Reading side-chain swaps in a minibinder for an ArsR-type helix-turn-helix protein

The binder covers a largely hydrophobic surface, edged with charged side chains, where the target's N-terminal segment meets a helix near its C-terminus. The target is an HTH ArsR-type domain-containing protein from the DPANN group, and the sequence used may be just one domain of it.

Target sequence: MVKKEVKIFKALADETRIKVVEFLKDSEKCVCEIIPMTGKSQPAVSQHLRILSEADILGSRKDGTSIYYRVKDKRVLDAIRMLKQD

Starting binder, 92 residues: HPLPMRFFYAMILFAQAPETAIRKYGEGDEEDDELFEEVMEDVMEDGEEIFEEEGPEALKKLAEKHAKKRFSKKVVKEFEEEAEEVVAILEQ

Predicted structure:
């Protein structure tokens, strides 16, 4: 229980990863949309997405050559929505 | 009942302070990741009650206490500086 939440806190301990989750708060997005939003390189974004997925914050699906990500952790989604209202 | 959302949100913000400090002055290895997790686990044991009853400055001091057990003075000092900003956000 505590270890799971610590993984979440660690995964969100990065400004870029917070922005990625915020970008995904209302709908899933493809990697093609996520990369330009971050302004970071594709390898850097891929690593961020892997970290977020390993913490079970994001889920993904493959559609042809595209990979789509969505926020699947409801508590994280709720917390990120609180950040938006700041 | 799940963690109060304000505490969950506070912990998300607080976790950024040690990550920043470790990136600047840590070894940048798996041991640093484990020590980070140990500090956060320790804070989670008492942190909800302390945050709810005494507020974000008290939560910061709890986190500093546990960070001092595990990290160098340079890492802890940077963590303390970063955590001051988190307290300011939480108190606004």
């Amino acid at each position: 229980m505590v270890k799971k939440e610590v993984k979440i806190f660690k995964a969100l301990a990065d400004e870029t990863r917070i922005k990625v989750v915020e970008f995904l708060k209302d709908s899933e997005k493809c990697v093609c949309e996520i990369i330009p939003m971050t302004g970071k390189s594709q390898p850097a974004v891929s690593q961020h997405l892997r970290i977020l997925s390993e913490a079970d914050i994001l889920g993904s699906r493959k559609d042809g050559t595209s990979i789509y990500y969505r926020v699947k952790d409801k508590r994280v989604l709720d917390a990120i929505r609180m950040l938006k209202q700041d | 009942h799940p963690l109060p959302m304000r505490f969950f949100y506070a912990m998300i913000l607080f976790a950024q302070a040690p990550e920043t400090a470790i990136r600047k002055y840590g070894e940048g290895d798996e041991e640093d990741d484990e020590l980070f997790e140990e500090v956060m686990e320790d804070v989670m044991e008492d942190g909800e009650e302390i945050f709810e009853e005494e507020g974000p400055e008290a939560l910061k001091k709890l986190a500093e206490k546990h960070a001092k057990k595990r990290f160098s003075k340079k890492v802890v000092k940077e963590f303390e500086e970063e955590a001051e900003e988190v307290v300011a956000i939480l108190e606004q």

The starting binder lays helix 1 across the target's Phe9, Leu12, Ala13 and the stretch from Arg75 to Leu83, while helix 2 meets the target's Val2, Val6, Phe9 and Lys10. All structures and effects here come from computation, not from experiment. Each mutant is made from the best design so far and compared with it, and every swap is in the binder.

When L3Y/F36Q is modeled, the complex with the target is strongly destabilized. Leu3, in the binder's opening loop, originally rests on the target's Glu5, and Phe36 in helix 2 lies against the target's Lys10. The mutant has no reliable docked arrangement, so its contacts cannot be read, and neither swap can be blamed alone.

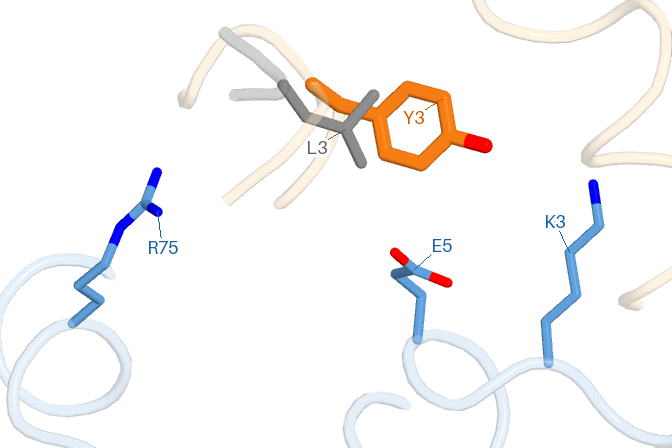
L3Y near the target's Lys3, Glu5 and Arg75, with the old side chain in gray, the new one in orange and target residues in blue. Each close-up shows one of several predicted models, with close polar atoms joined by dashes; the discussion ignores those that don't recur across predictions.

With F8W/M44W, the predicted hold on the target loosens greatly. Phe8 in helix 1 sits among the target's Phe9, Arg75, Val76 and Ala79, and Met44 in helix 2 touches the target's Val2 and Phe9. No trustworthy pose emerges with the tryptophans. Their bulk may crowd the space around Phe9, though either or both could be responsible.

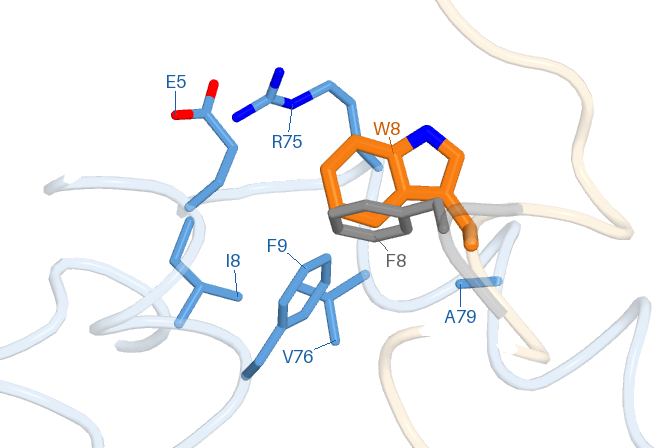
F8W with the target's Glu5, Ile8, Phe9, Arg75, Val76 and Ala79.

With P2E/E27D, the binder likely ranks alongside the best design so far. Both positions are in loops. Pro2 only grazes the target's Arg75, and glutamate makes no lasting contact there despite the complementary charge. Position 27 stays off the target. The binder's Glu41 picks up the target's Val6 to no evident benefit, and the swaps are dropped.

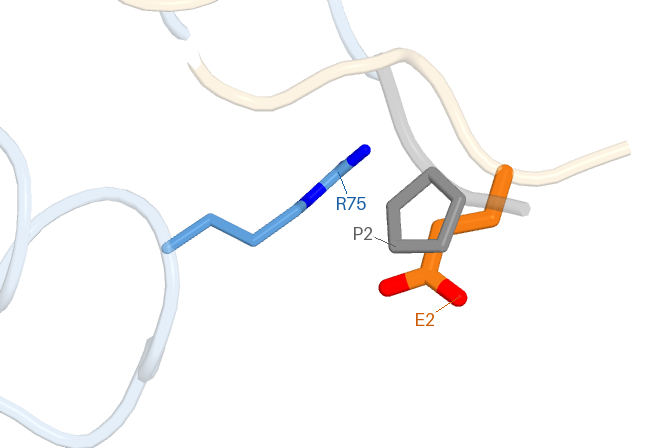
P2E beside the target's Arg75.

The F36T variant's predicted grip on the target is looser than before. Threonine still touches the target's Lys10, but the binder's Asp33 stops packing against that lysine. A small, polar side chain probably covers the lysine's hydrocarbon stem less well than a broad ring does.

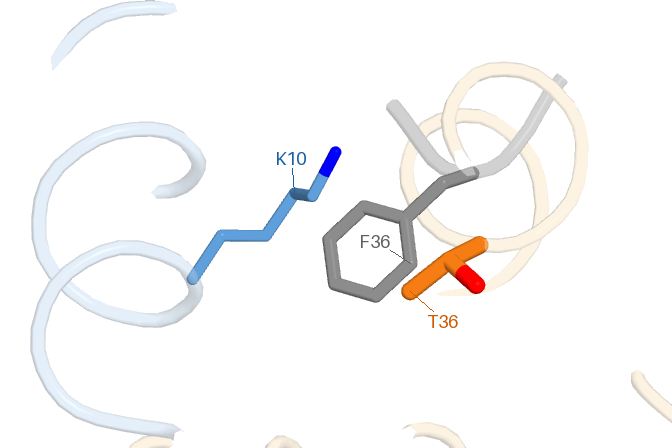
F36T beside the target's Lys10.

The F36L form of the binder is also expected to grip the target less tightly. Leucine hardly reaches the target's Lys10, and the binder's Phe8 loses the target's Val76. Taken with the threonine result, this suggests that position 36 benefits from the size and flat face of phenylalanine, and that hydrophobicity alone is not enough.

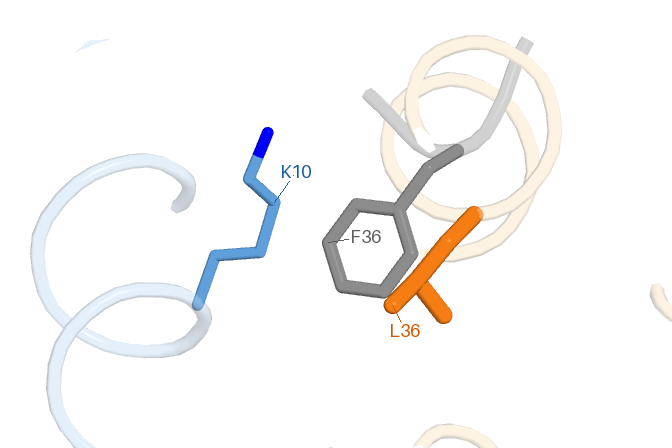
F36L beside the target's Lys10.

When L3V is modeled, the stability of the complex is essentially unaffected. The shorter valine only brushes the target's Glu5 and Arg75, where leucine packed against Glu5. That loop contact seems to contribute little, and leucine stays.

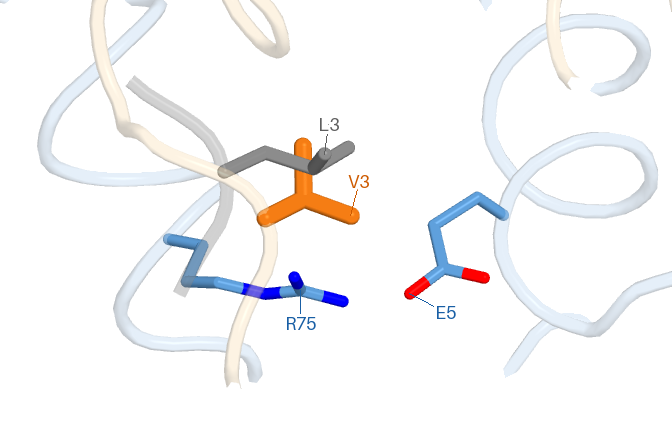
L3V with the target's Glu5 and Arg75.

With P2N, the computed hold on the target is about the same. Asparagine gives up proline's faint contact with the target's Arg75, and the binder's Met44 slips off the target's Val2. Both contacts appear dispensable. The starting design remains the best so far.

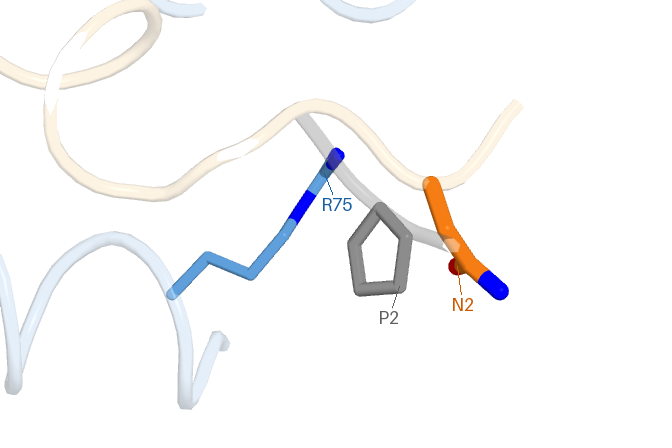
P2N beside the target's Arg75.

With Y9V/E64L, the binder likely ranks above the best design so far. Tyr9 in helix 1 touches only the target's Leu83, whereas valine nestles against Ala79, Met82 and Leu83. A compact hydrophobic side chain plausibly fits this nonpolar helix face more closely. Position 64, in helix 3, is off the target before and after, and the binder's Asp33 loses its packing on the target's Lys10. The contacts point toward Val9, but an indirect effect of Leu64 cannot be excluded. Both swaps are carried forward.

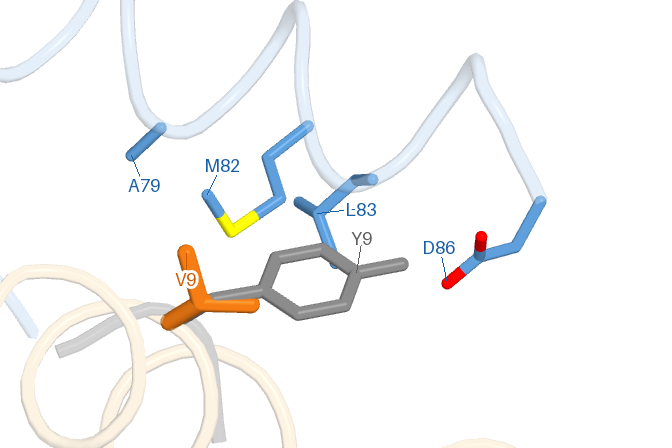
Y9V with the target's Ala79, Met82, Leu83 and Asp86.

The Q16N variant's modeled grip is looser than before. Gln16 in helix 1 packs against the target's Ala13, and so does asparagine, so the contacts leave the loss unexplained. Being one methylene shorter may leave the amide less well placed against the target.

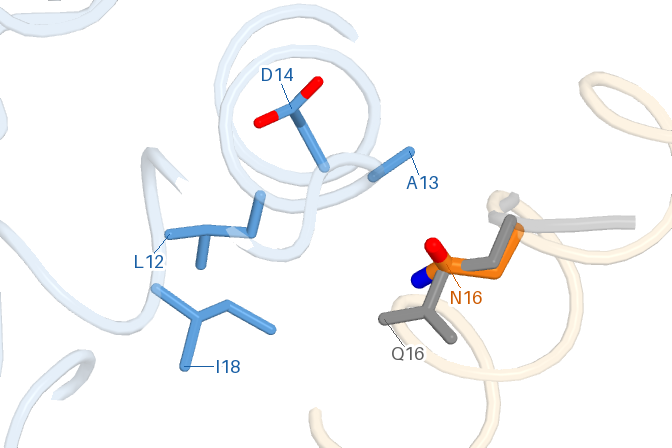
Q16N with the target's Leu12, Ala13, Asp14 and Ile18.

The G28Y form of the binder is predicted to grip about as tightly as before. Neither glycine nor tyrosine at this loop position engages the target. The binder's Phe36 loses its contact with the target's Lys10 at no clear cost, a hint that this contact may not be the whole value of the ring. The swap is not kept.

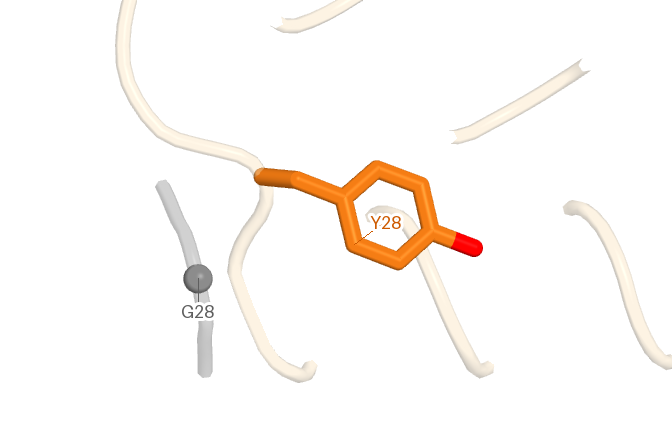
G28Y, with no target residue close enough to draw.

When A58G is modeled, the complex is about as stable as before. Position 58 lies in helix 3 and makes no contact with the target in either form. Glycine generally weakens helices, but no penalty shows here. Alanine is retained.

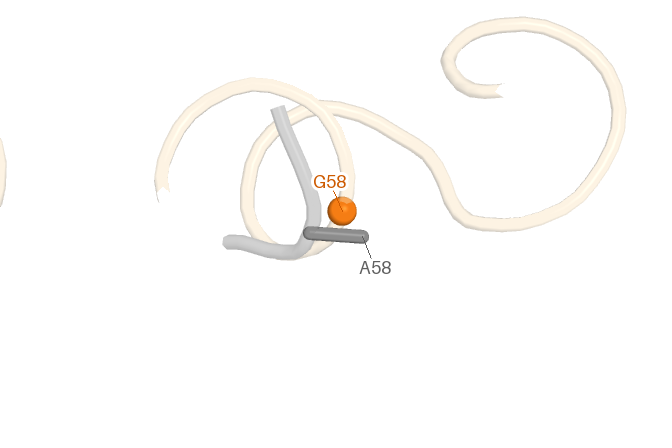
A58G, with no target residue nearby.

With M11F, the predicted hold on the target loosens sharply. Met11 in helix 1 packs against the target's Phe9, and with phenylalanine in its place no dependable pose is found. Methionine is slender and flexible, and a rigid ring probably cannot fit the same space.

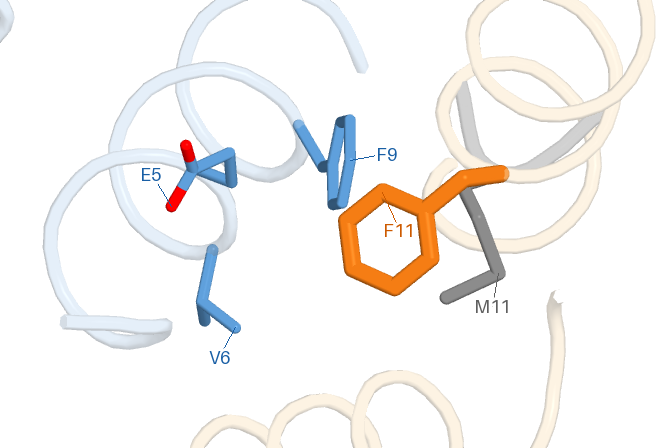
M11F laid onto the earlier design's pose, with the target's Glu5, Val6 and Phe9.

With T20K, the binder likely ranks above the best design so far. Thr20 in helix 1 has no lasting contact with the target, while the longer lysine just reaches the target's Glu15. The binder's Asp33 also regains its packing on the target's Lys10. A positive charge near an acidic edge may help, although no salt bridge to Glu15 is seen. Lys20 is carried forward.

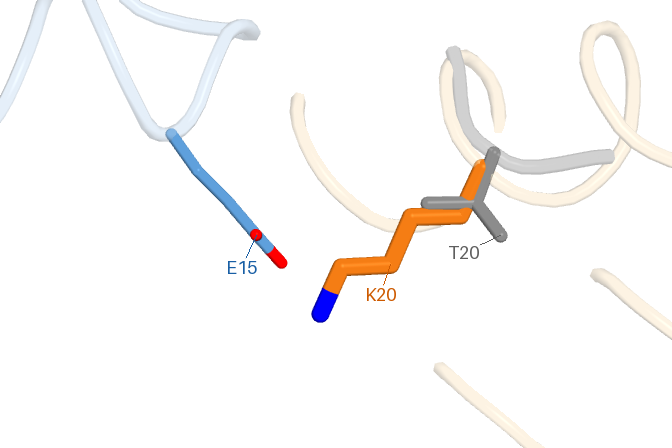
T20K near the target's Glu15.

The P18L variant's computed grip is tighter than before. Neither residue touches the target, but proline lacks the backbone NH that a helix uses for hydrogen bonding, so leucine may let helix 1 settle differently. The binder's Gln16 now hydrogen bonds to the backbone of the target's Leu12, and Phe36 packs on the target's Ala13. The binder's Glu37 gains the target's Val2 but loses its salt bridge to Lys10, and the binder's Met44 leaves Val2. Leu18 joins the best design so far.

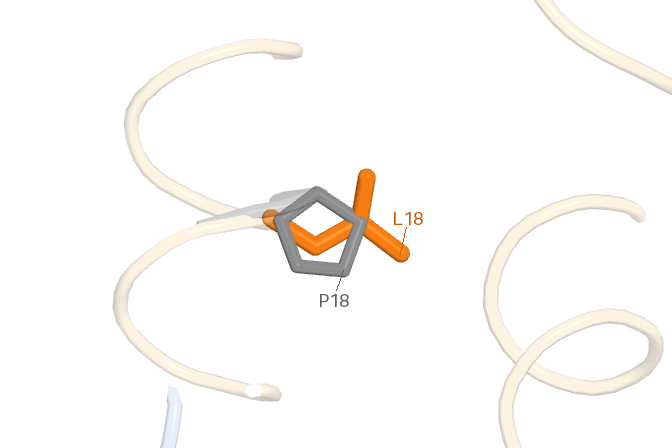
P18L, with no target residue close enough to draw.

The M5S form of the binder is expected to grip the target about as tightly as before. Met5 in helix 1 lies across the target's Arg75, Ala79 and Met82, and serine holds none of them. The neighboring loop appears to compensate: the binder's Leu3 and Pro4 settle on the target's Asp78, and Pro4 also meets Ala79. In exchange, Leu3 gives up the target's Glu5 and a backbone hydrogen bond to Arg75, and the binder's Phe8 loses Val76. With no net gain, Met5 stays.

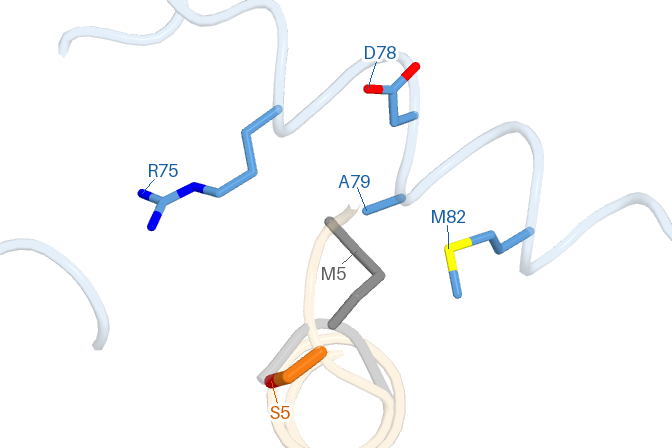
M5S with the target's Arg75, Asp78, Ala79 and Met82.

When M11I is modeled, the complex is destabilized. Isoleucine still touches the target's Phe9, but the packing around it changes. The binder's Met40 loses Phe9, its Phe8 loses the target's Ile8, and its Glu37 loses the target's Val2. New contacts from the binder's Met5 to Asp78 and Met44 to Val2 do not make up the difference. As the phenylalanine mutant also suggests, this site seems to favor an unbranched, pliable chain. Methionine is kept.

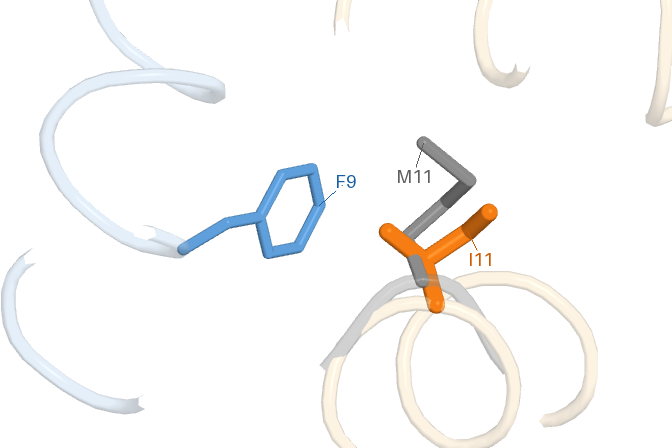
M11I against the target's Phe9.

With E27K, the predicted hold on the target is essentially unchanged. This loop position stays clear of the target with either charge, which probably explains why the reversal matters so little. The swap is not kept.

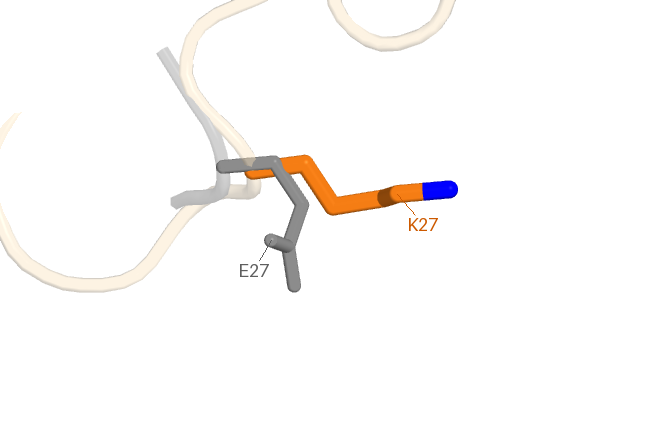
E27K, with no target residue nearby.

The best design overall carries Y9V/P18L/T20K/E64L. It is predicted to bind far better than the starting design, and its interface is modeled with confidence.

Final binder: HPLPMRFFVAMILFAQALEKAIRKYGEGDEEDDELFEEVMEDVMEDGEEIFEEEGPEALKKLALKHAKKRFSKKVVKEFEEEAEEVVAILEQ

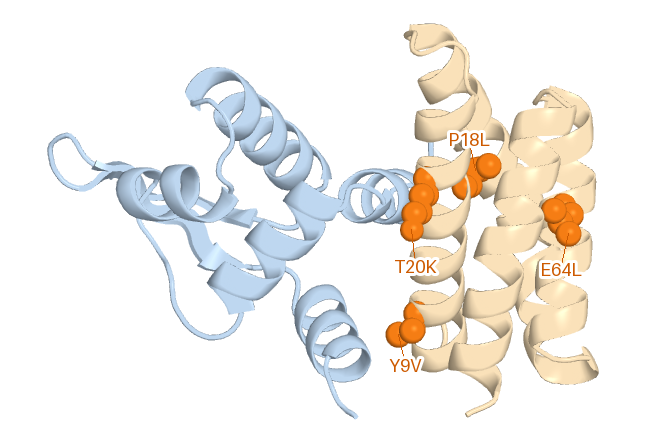
The final complex, with the target in pale blue, the binder in pale orange and the side chains that differ from the start as orange spheres.

The predictions favor a binder that closely surrounds the target's Phe9 with hydrophobic side chains, here Phe8, Met11, Ile12, Ala15, Met40 and Met44. Position 11 does best as flexible methionine, and position 36, beside the target's Lys10 and Ala13, as aromatic phenylalanine. A compact valine at position 9 appears to suit the target's Ala79, Met82 and Leu83, though it was only tested together with Leu64.

Around that core, the models favor glutamine at position 16, long enough to reach the backbone of the target's Leu12, leucine over proline at 18, and lysine at 20 near the target's Glu15. The binder's Asp33 and Arg23 form salt bridges with the target's Lys10 and Asp14, though neither was varied. Binder positions 2, 3, 5, 27, 28 and 58 each accept some change without predicted gain. The predictions argue against a ring or a branched chain at 11, paired tryptophans at 8 and 44, and shorter side chains at 16 or 36.